# Substitutions in a minibinder against a DUF2285 protein

The target was a DUF2285 domain-containing protein from Hyphomicrobiales, possibly a single domain of it: MPFRALRVAGGCSFAHDPKSPAGREPAFWLPEIDPGTLIIASAPPRFAADETLDPTTLGKVVADRSDDGDRRVVIGDARGKIHLWMNDGAPSRPAIILPLDASLEIRLEVASRFVRLLQGSDAGPLPRALQLTAQRRARLILLLHALDFRLGGAGPRDIAASLIDAEDAALPALEWKSSSTRRKANRLIHDSMALMNGGYKRLLRGD

The starting design was an 80-residue minibinder: MTEEEKEILKQIKELEKQFKKIAEEFKKSKNASAEEREDLKKDLVLYLAVIKAKARQIGIPYESFDEFLNSHNISVSELL

The two are predicted to dock like this:
């Protein structure tokens, strides 16, 4: 199928890389952090000319933003979203760039999803490494609740009472200190703080 | 406020705008496929985690998870 003259509509919400100079943290759609973001650039001049990419022909455009020559597009799909980072706004002879980094296999799977859209098929689900299953989502919600309790000054017993096991949280002090429920509460506190201290970036990367 | 902190605050405001759009899409998605609803739930939870992480990074208070969801007419049970 020949790839012909497609166009892109405006507005994307994310722009900043946490690896940038101090205080310029990128949006989590940057491709060096999020392998779910596909890089689109111009193929070398010897390739066929006069092709452009129009994401509106591939699905619902949820976000499209241009910033300093770069363009970030999010295309909505029944099975998830496809994130494009277009490093020249509307590159001629559009090509997929696959950095040869540790996430290369995930990037190949993301590229395959995009190819299905180009061929007029559904993209299909995200690579498993980038999925947040219902179980993992429930854990993340639990961590966010534990974080809120902790930031409000709650200790492990209060967190256990609210989020784990109210009966065990009411144990006398000696029984409480040796309980598995106290250990679970301490793990929630630890994991919630780790999530805030960079763990959210690992979730975005599929780790 | 430093230039770094101003930039992070700008990022938080942009993330909040996107969260609002996703929340509106989620509320309209009762008849959407299970896969589409799961993806919207994922985005809502991840966006809020990132917002809270960035707010903590610059030392500003932020609404609790439940308060923020409720302000968009979403209950936690809808995301589980």
């Amino acid at each position: 199928m020949p790839f012909r003259a497609l166009r892109v509509a405006g507005g994307c919400s994310f722009a900043h890389d946490p690896k940038s100079p101090a205080g310029r943290e990128p949006a989590f759609w940057l491709p060096e952090i999020d392998p779910g973001t596909l890089i689109i650039a111009s193929a070398p001049p010897r390739f066929a000319a006069d092709e452009t990419l129009d994401p509106t022909t591939l699905g619902k455009v949820v976000a499209d933003r241009s910033d300093d020559g770069d363009r970030r597009v999010v295309i909505g799909d029944a099975r998830g979203k496809i994130h494009l980072w277009m490093n020249d706004g509307a590159p001629s002879r559009p090509a997929i760039i696959l950095p040869l980094d540790a996430s290369l296999e995930i990037r190949l799977e993301v590229a395959s999803r995009f190819v299905r859209l180009l061929q007029g098929s559904d993209a299909g689900p995200l690579p498993r490494a980038l999925q947040l299953t219902a179980q993992r989502r429930a854990r993340l919600i639990l961590l966010l609740h534990a974080l809120d309790f902790r930031l409000g000054g709650a200790g492990p017993r209060d967190i256990a009472a609210s989020l784990i096991d109210a009966e065990d949280a009411a144990l006398p002090a000696l029984e409480w200190k040796s309980s598995s429920t106290r250990r679970k509460a301490n793990r929630l506190i630890h994991d919630s703080m780790a999530l805030m201290n960079g763990g959210y970036k690992r979730l975005l990367r599929g780790d | 406020m430093t230039e770094e902190e101003k930039e992070i605050l700008k990022q938080i405001k942009e993330l909040e705008k996107q969260f609002k759009k996703i929340a509106e899409e989620f509320k309209k998605s009762k008849n959407a496929s299970a896969e589409e609803r799961e993806d919207l739930k994922k985005d809502l939870v991840l966006y809020l985690a990132v917002i809270k992480a960035k707010a903590r990074q610059i030392g500003i208070p932020y609404e609790s998870f439940d308060e923020f969801l409720n302000s968009h007419n979403i209950s936690v049970s809808e995301l589980l």

All structures and binding effects described here came from computation, not experiment.

Of the binder's three helices, helix 2 made most of the interface. Its Val45, Leu46, Ala49, Val50 and Ala53 lay on a hydrophobic target surface that included Phe28, Leu140, Leu144, Tyr200 and Leu203, while its Glu38, Asp39 and Lys52 paired with target Arg137, Lys81 and Asp148, respectively. Phe65, in helix 3, rested against target Ile141, Leu144 and His145. Helix 1 made only light contact.

## Step 1: K17E

K17E reversed the charge of a helix 1 lysine that had no stable target contact. Computed binding hardly moved, and the starting design remained the working design. Glu17 found no partner either, which probably explained the indifference.

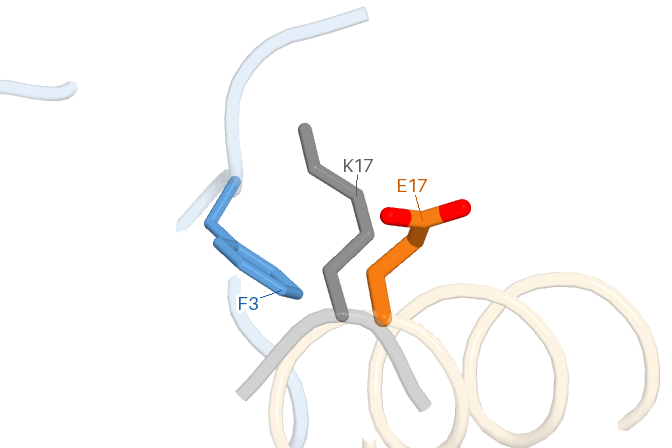
K17E and target Phe3, with the old side chain in gray, the new one in orange and the target residue in blue. Only one of the repeated predictions is pictured each time, with dashes for its possible hydrogen bonds; the description keeps to bonds found in a majority of the models.

## Step 2: A49V

A49V enlarged a helix 2 alanine that touched target Leu144. The modelled interaction got stronger, and the substitution entered the working design. Val49 reached target Leu195 as well as Leu144, and a shift in pose brought binder Leu15 onto target Phe28. The branched side chain probably filled hydrophobic space that alanine had left open.

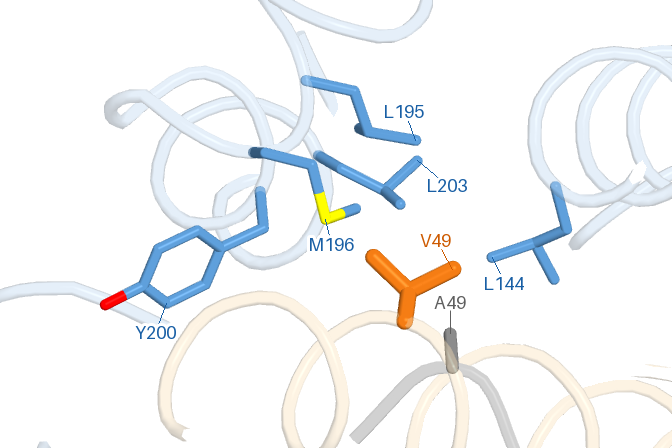
A49V among target Leu144, Leu195, Met196, Tyr200 and Leu203.

## Step 3: K41E

In helix 2, K41E replaced a lysine lying against the like-charged target Arg137. Predicted affinity stayed about level, so lysine was retained. Glu41 formed a salt bridge with Arg137, but binder Glu38 lost its own, suggesting that one ion pair had merely replaced another.

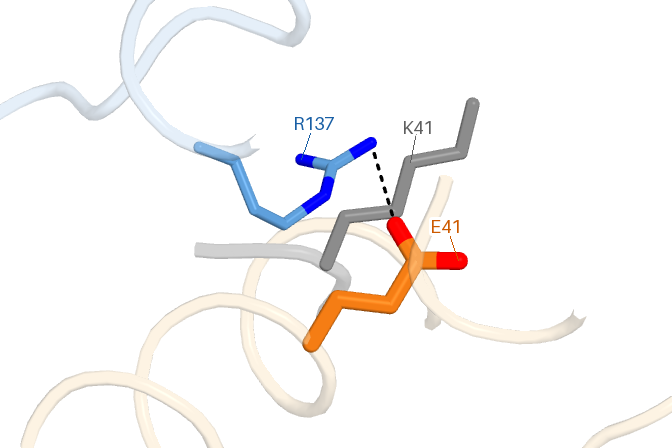
K41E beside target Arg137.

## Step 4: E35K and E63V

E35K changed a helix 2 glutamate resting on target Arg79, and E63V a loop glutamate that grazed target Asp148. Together they were expected to hurt, and both were dropped. Lys35 had no lasting partner, and Val63 met target Phe3. As the binder moved, its Leu15 and Val50 left target Phe28, a plausible cost that could not be assigned to either substitution alone.

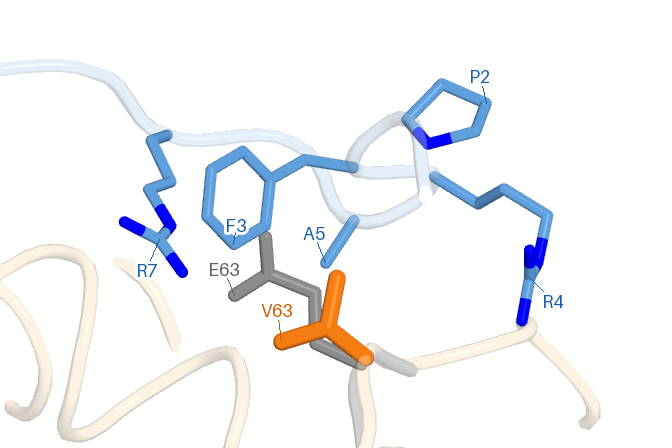
E63V near target Phe3, Arg4 and Ala5, with the old binder superimposed on the new pose.

## Step 5: S33A

S33A removed the hydroxyl from a loop serine that brushed target Ala78. It made little difference to computed binding and was not kept. Ala33 held no steady contact, and a salt bridge between binder Asp39 and target Lys81 brought no evident benefit. The position appeared peripheral.

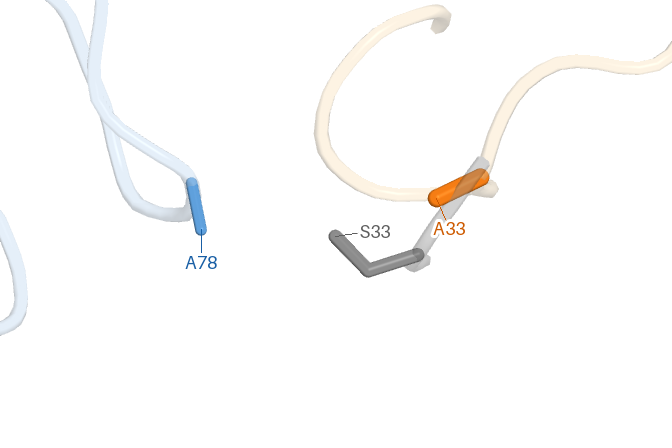
S33A near target Ala78.

## Step 6: R56Y and D66L

R56Y replaced a helix 2 arginine lying on target Met193 and Met196, and D66L a helix 3 aspartate hydrogen-bonded to target His145. The modelled interaction was about as strong as before, and the working design stood. Tyr56 kept both methionines and added target Leu151, while Leu66 leaned on His145. New packing may have offset the loss of the hydrogen bond and of binder Val76's contact with that histidine.

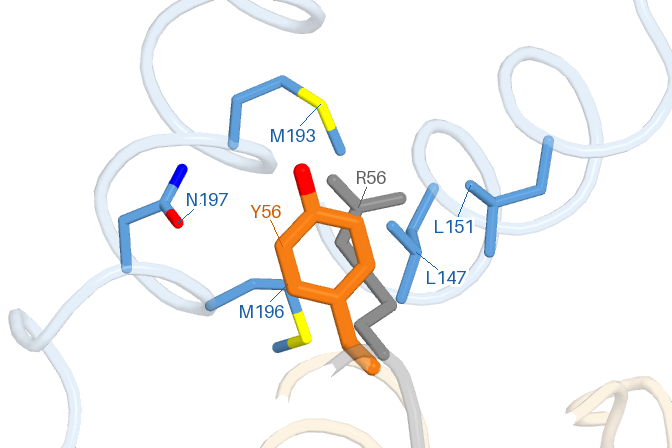
R56Y with target Leu151, Met193 and Met196.

## Step 7: F65L and F68Y

In helix 3, F65L shrank the residue covering target Ile141, Leu144 and His145, and F68Y altered one without a stable partner. Computed binding held roughly steady, and neither was adopted. Leu65 lost Ile141 but preserved the other packing and a backbone hydrogen bond to target Asp148, while Tyr68 stayed unengaged. Leucine may have sufficed, or new contacts, such as binder Glu14 with target Arg65, may have compensated.

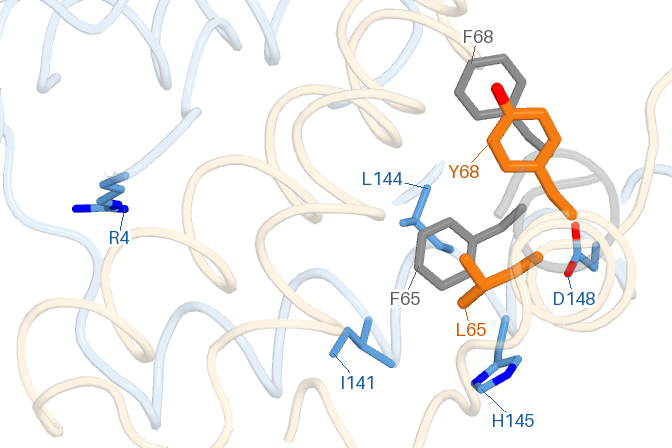
F65L and F68Y with target Arg4, Ile141, Leu144, His145 and Asp148.

## Step 8: V49F and P61Y

V49F enlarged the valine touching target Leu144 and Leu195, and P61Y replaced a loop proline with no steady contact. Computed binding went down, so both were discarded. Phe49 added target Leu140, whereas Tyr61 only skimmed the target's N-terminal segment and Leu151. The phenyl ring may have been too bulky, or the loop may have needed proline's rigidity; the contacts did not settle this.

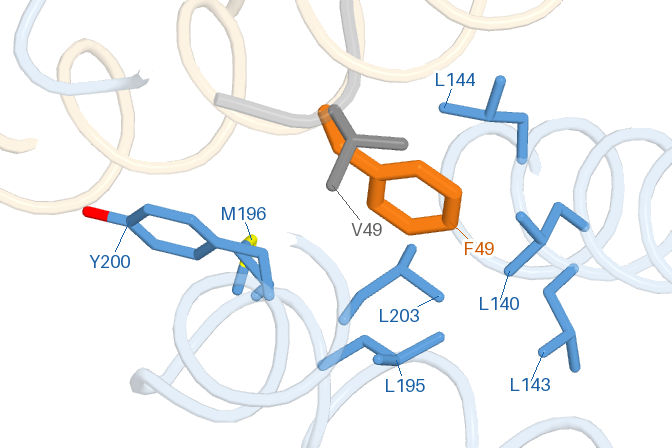
V49F among target Leu140, Leu144, Leu195 and Tyr200.

## Step 9: V45W and K52Q

On helix 2, V45W replaced a valine against target Arg137, Leu140 and Ile141, and K52Q a lysine paired with target Asp148. No appreciable change in affinity was predicted, and neither was kept. Trp45 extended to target Leu132 and Leu144, and Gln52 to target Met196. These gains were perhaps cancelled by losses that included the salt bridge and binder Val49's contact with Leu144.

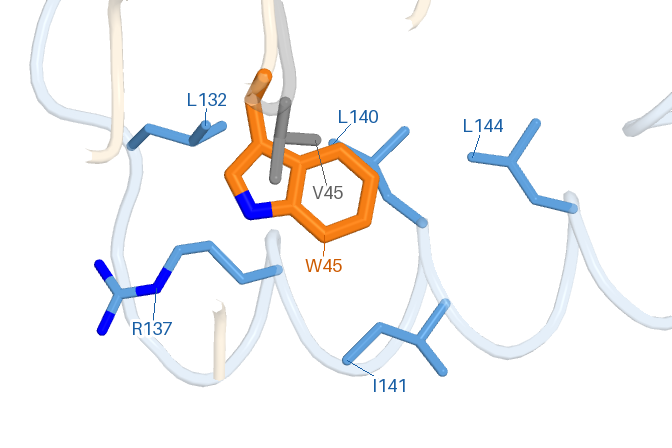
V45W with target Leu132, Arg137, Leu140, Ile141 and Leu144.

## Step 10: Q18E and K42R

Q18E put a charge on an unengaged helix 1 position, and K42R replaced a helix 2 lysine touching target Leu132. The pair was expected to enhance affinity and joined A49V in the working design. Glu18 formed a salt bridge with target Arg72. Arg42 lay against target Leu126 and Leu132 and hydrogen-bonded to the backbone of target Leu130, a setting suited to arginine's flat, donor-rich end. Either substitution, or both, could have supplied the gain.

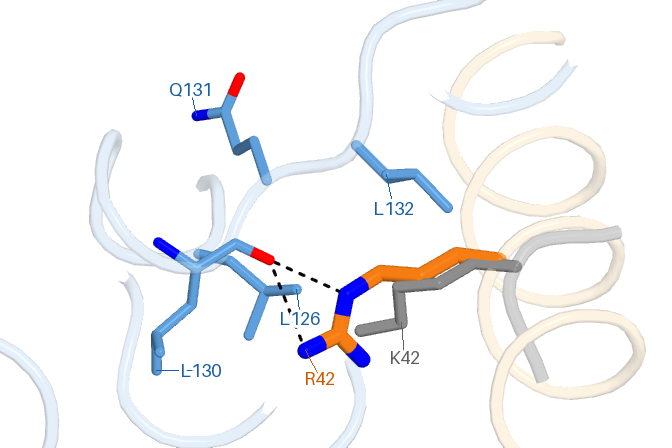
K42R beside target Leu126, Leu130, Gln131 and Leu132.

## Step 11: Q57F

Q57F replaced a helix 2 glutamine in marginal contact with target Glu25 and Tyr200. With computed binding essentially unchanged, glutamine stayed. Phe57 settled against target Glu25, a charged neighbor that probably offered the ring little hydrophobic burial.

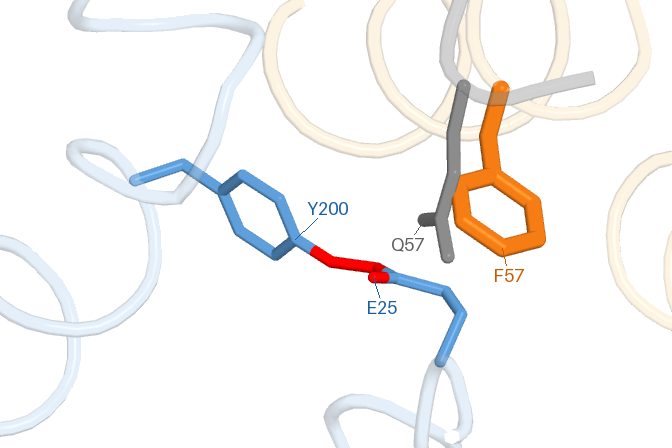
Q57F near target Glu25 and Tyr200.

## Step 12: K10Q and D43Y

K10Q changed a helix 1 lysine that grazed target Asp67, and D43Y a helix 2 aspartate paired with target Lys81. The modelled interaction remained comparable, and neither was carried forward. Gln10 had no stable partner, while Tyr43 met target Phe28, Trp29 and His83, hydrogen-bonding to the last. This may only have repaid the loss of Asp43's salt bridge and of packing by binder Leu15 and Arg42.

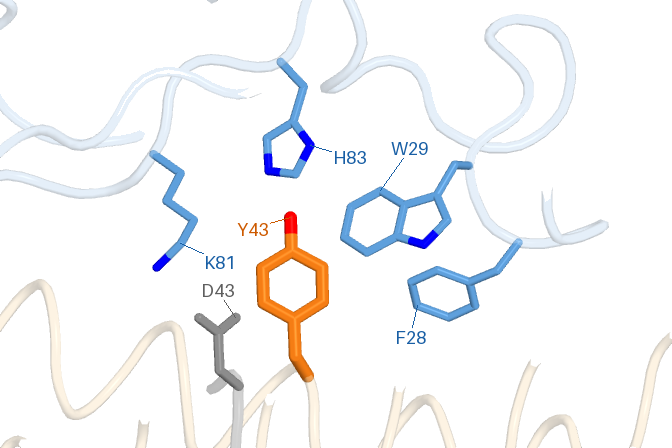
D43Y with target Phe28, Trp29, Lys81 and His83.

## Step 13: I22T

I22T introduced a hydroxyl at a helix 1 position lacking steady contact. It was expected neither to help nor to hurt, and isoleucine remained. Thr22 only brushed target Val62 and Lys81, probably too lightly to matter.

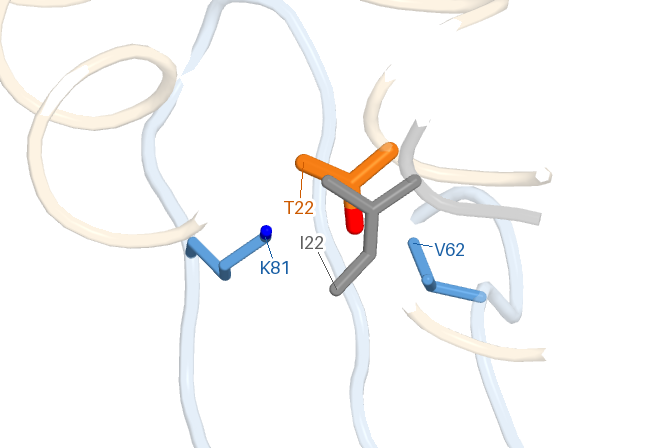
I22T near target Val62 and Lys81.

## Step 14: R42I and K52Y

R42I removed the arginine engaging target Leu126, Leu130 and Leu132, and K52Y the lysine that touched target Leu147 and paired with Asp148. Computed binding went down sharply, and both were rejected. Ile42 retained only Leu132, Tyr52 made glancing contacts, and binder Glu18 lost target Arg72. Because losing the Asp148 salt bridge had been tolerated in step 9, Arg42 seemed the likelier source of the loss, although tyrosine could also have fitted poorly.

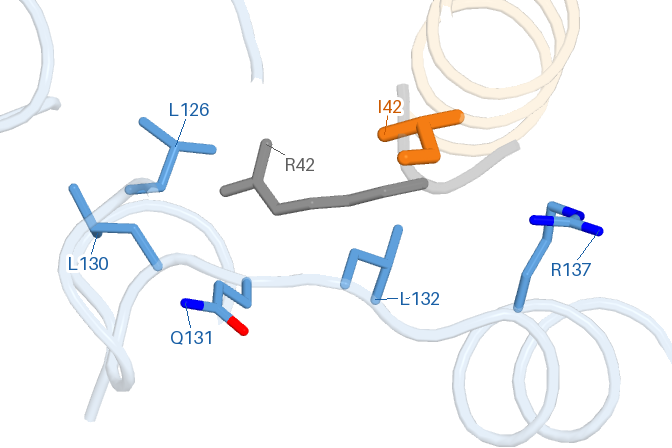
R42I with target Leu126, Leu130, Leu132 and Arg137.

## Step 15: K17E and D39N

K17E again replaced the unengaged helix 1 lysine, now with D39N at a helix 2 aspartate that scarcely reached target Leu126. Computed binding went up, and both were kept. Asn39 hydrogen-bonded to the backbone of target Arg79 and touched Gly80, while binder Glu17 and Glu18 both paired with target Arg65. K17E had been neutral in step 1, so the gain may have come from Asn39, from Glu17's changed surroundings, or from both.

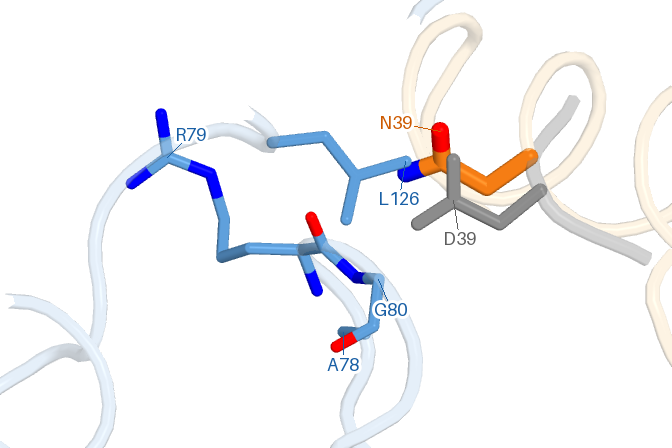
D39N beside target Ala78, Arg79, Gly80 and Leu126.

## The final design

The best design combined K17E, Q18E, D39N, K42R and A49V, and its modelled interaction was far stronger than that of the starting design: MTEEEKEILKQIKELEEEFKKIAEEFKKSKNASAEERENLKRDLVLYLVVIKAKARQIGIPYESFDEFLNSHNISVSELL

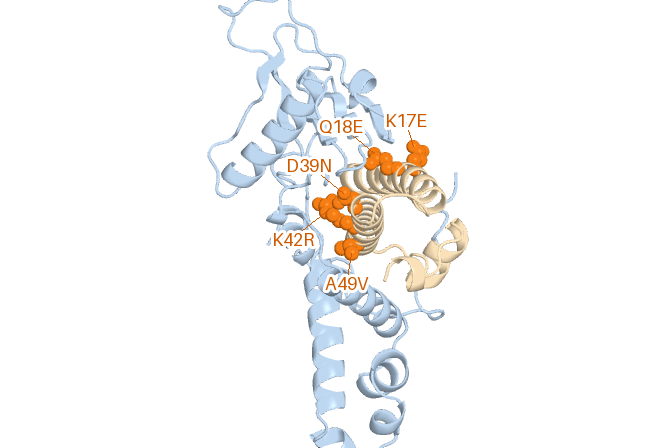
The final complex, with the target in pale blue, the binder in pale orange and the substituted side chains as orange spheres.

## What the target asked of a binder

The predictions favored a hydrophobic center built from binder Val45, Leu46, Val49, Val50, Ala53 and Phe65, with Leu15 on target Phe28. A medium-sized, branched side chain suited position 49, the only improvement traced to a single substitution.

Around that center, they favored matched polar groups: acids at binder positions 17 and 18 facing target Arg65 and Arg72, and Asn39 and Arg42 hydrogen-bonding to the backbone of target loops. These arrived in pairs, so their individual worth remained uncertain.

Extra bulk was not rewarded, since no step that introduced an aromatic residue raised computed binding. The combinations to avoid were those that pulled the binder off target Phe28, put large rings at both 49 and 61, or, above all, gave up Arg42 and Lys52 together.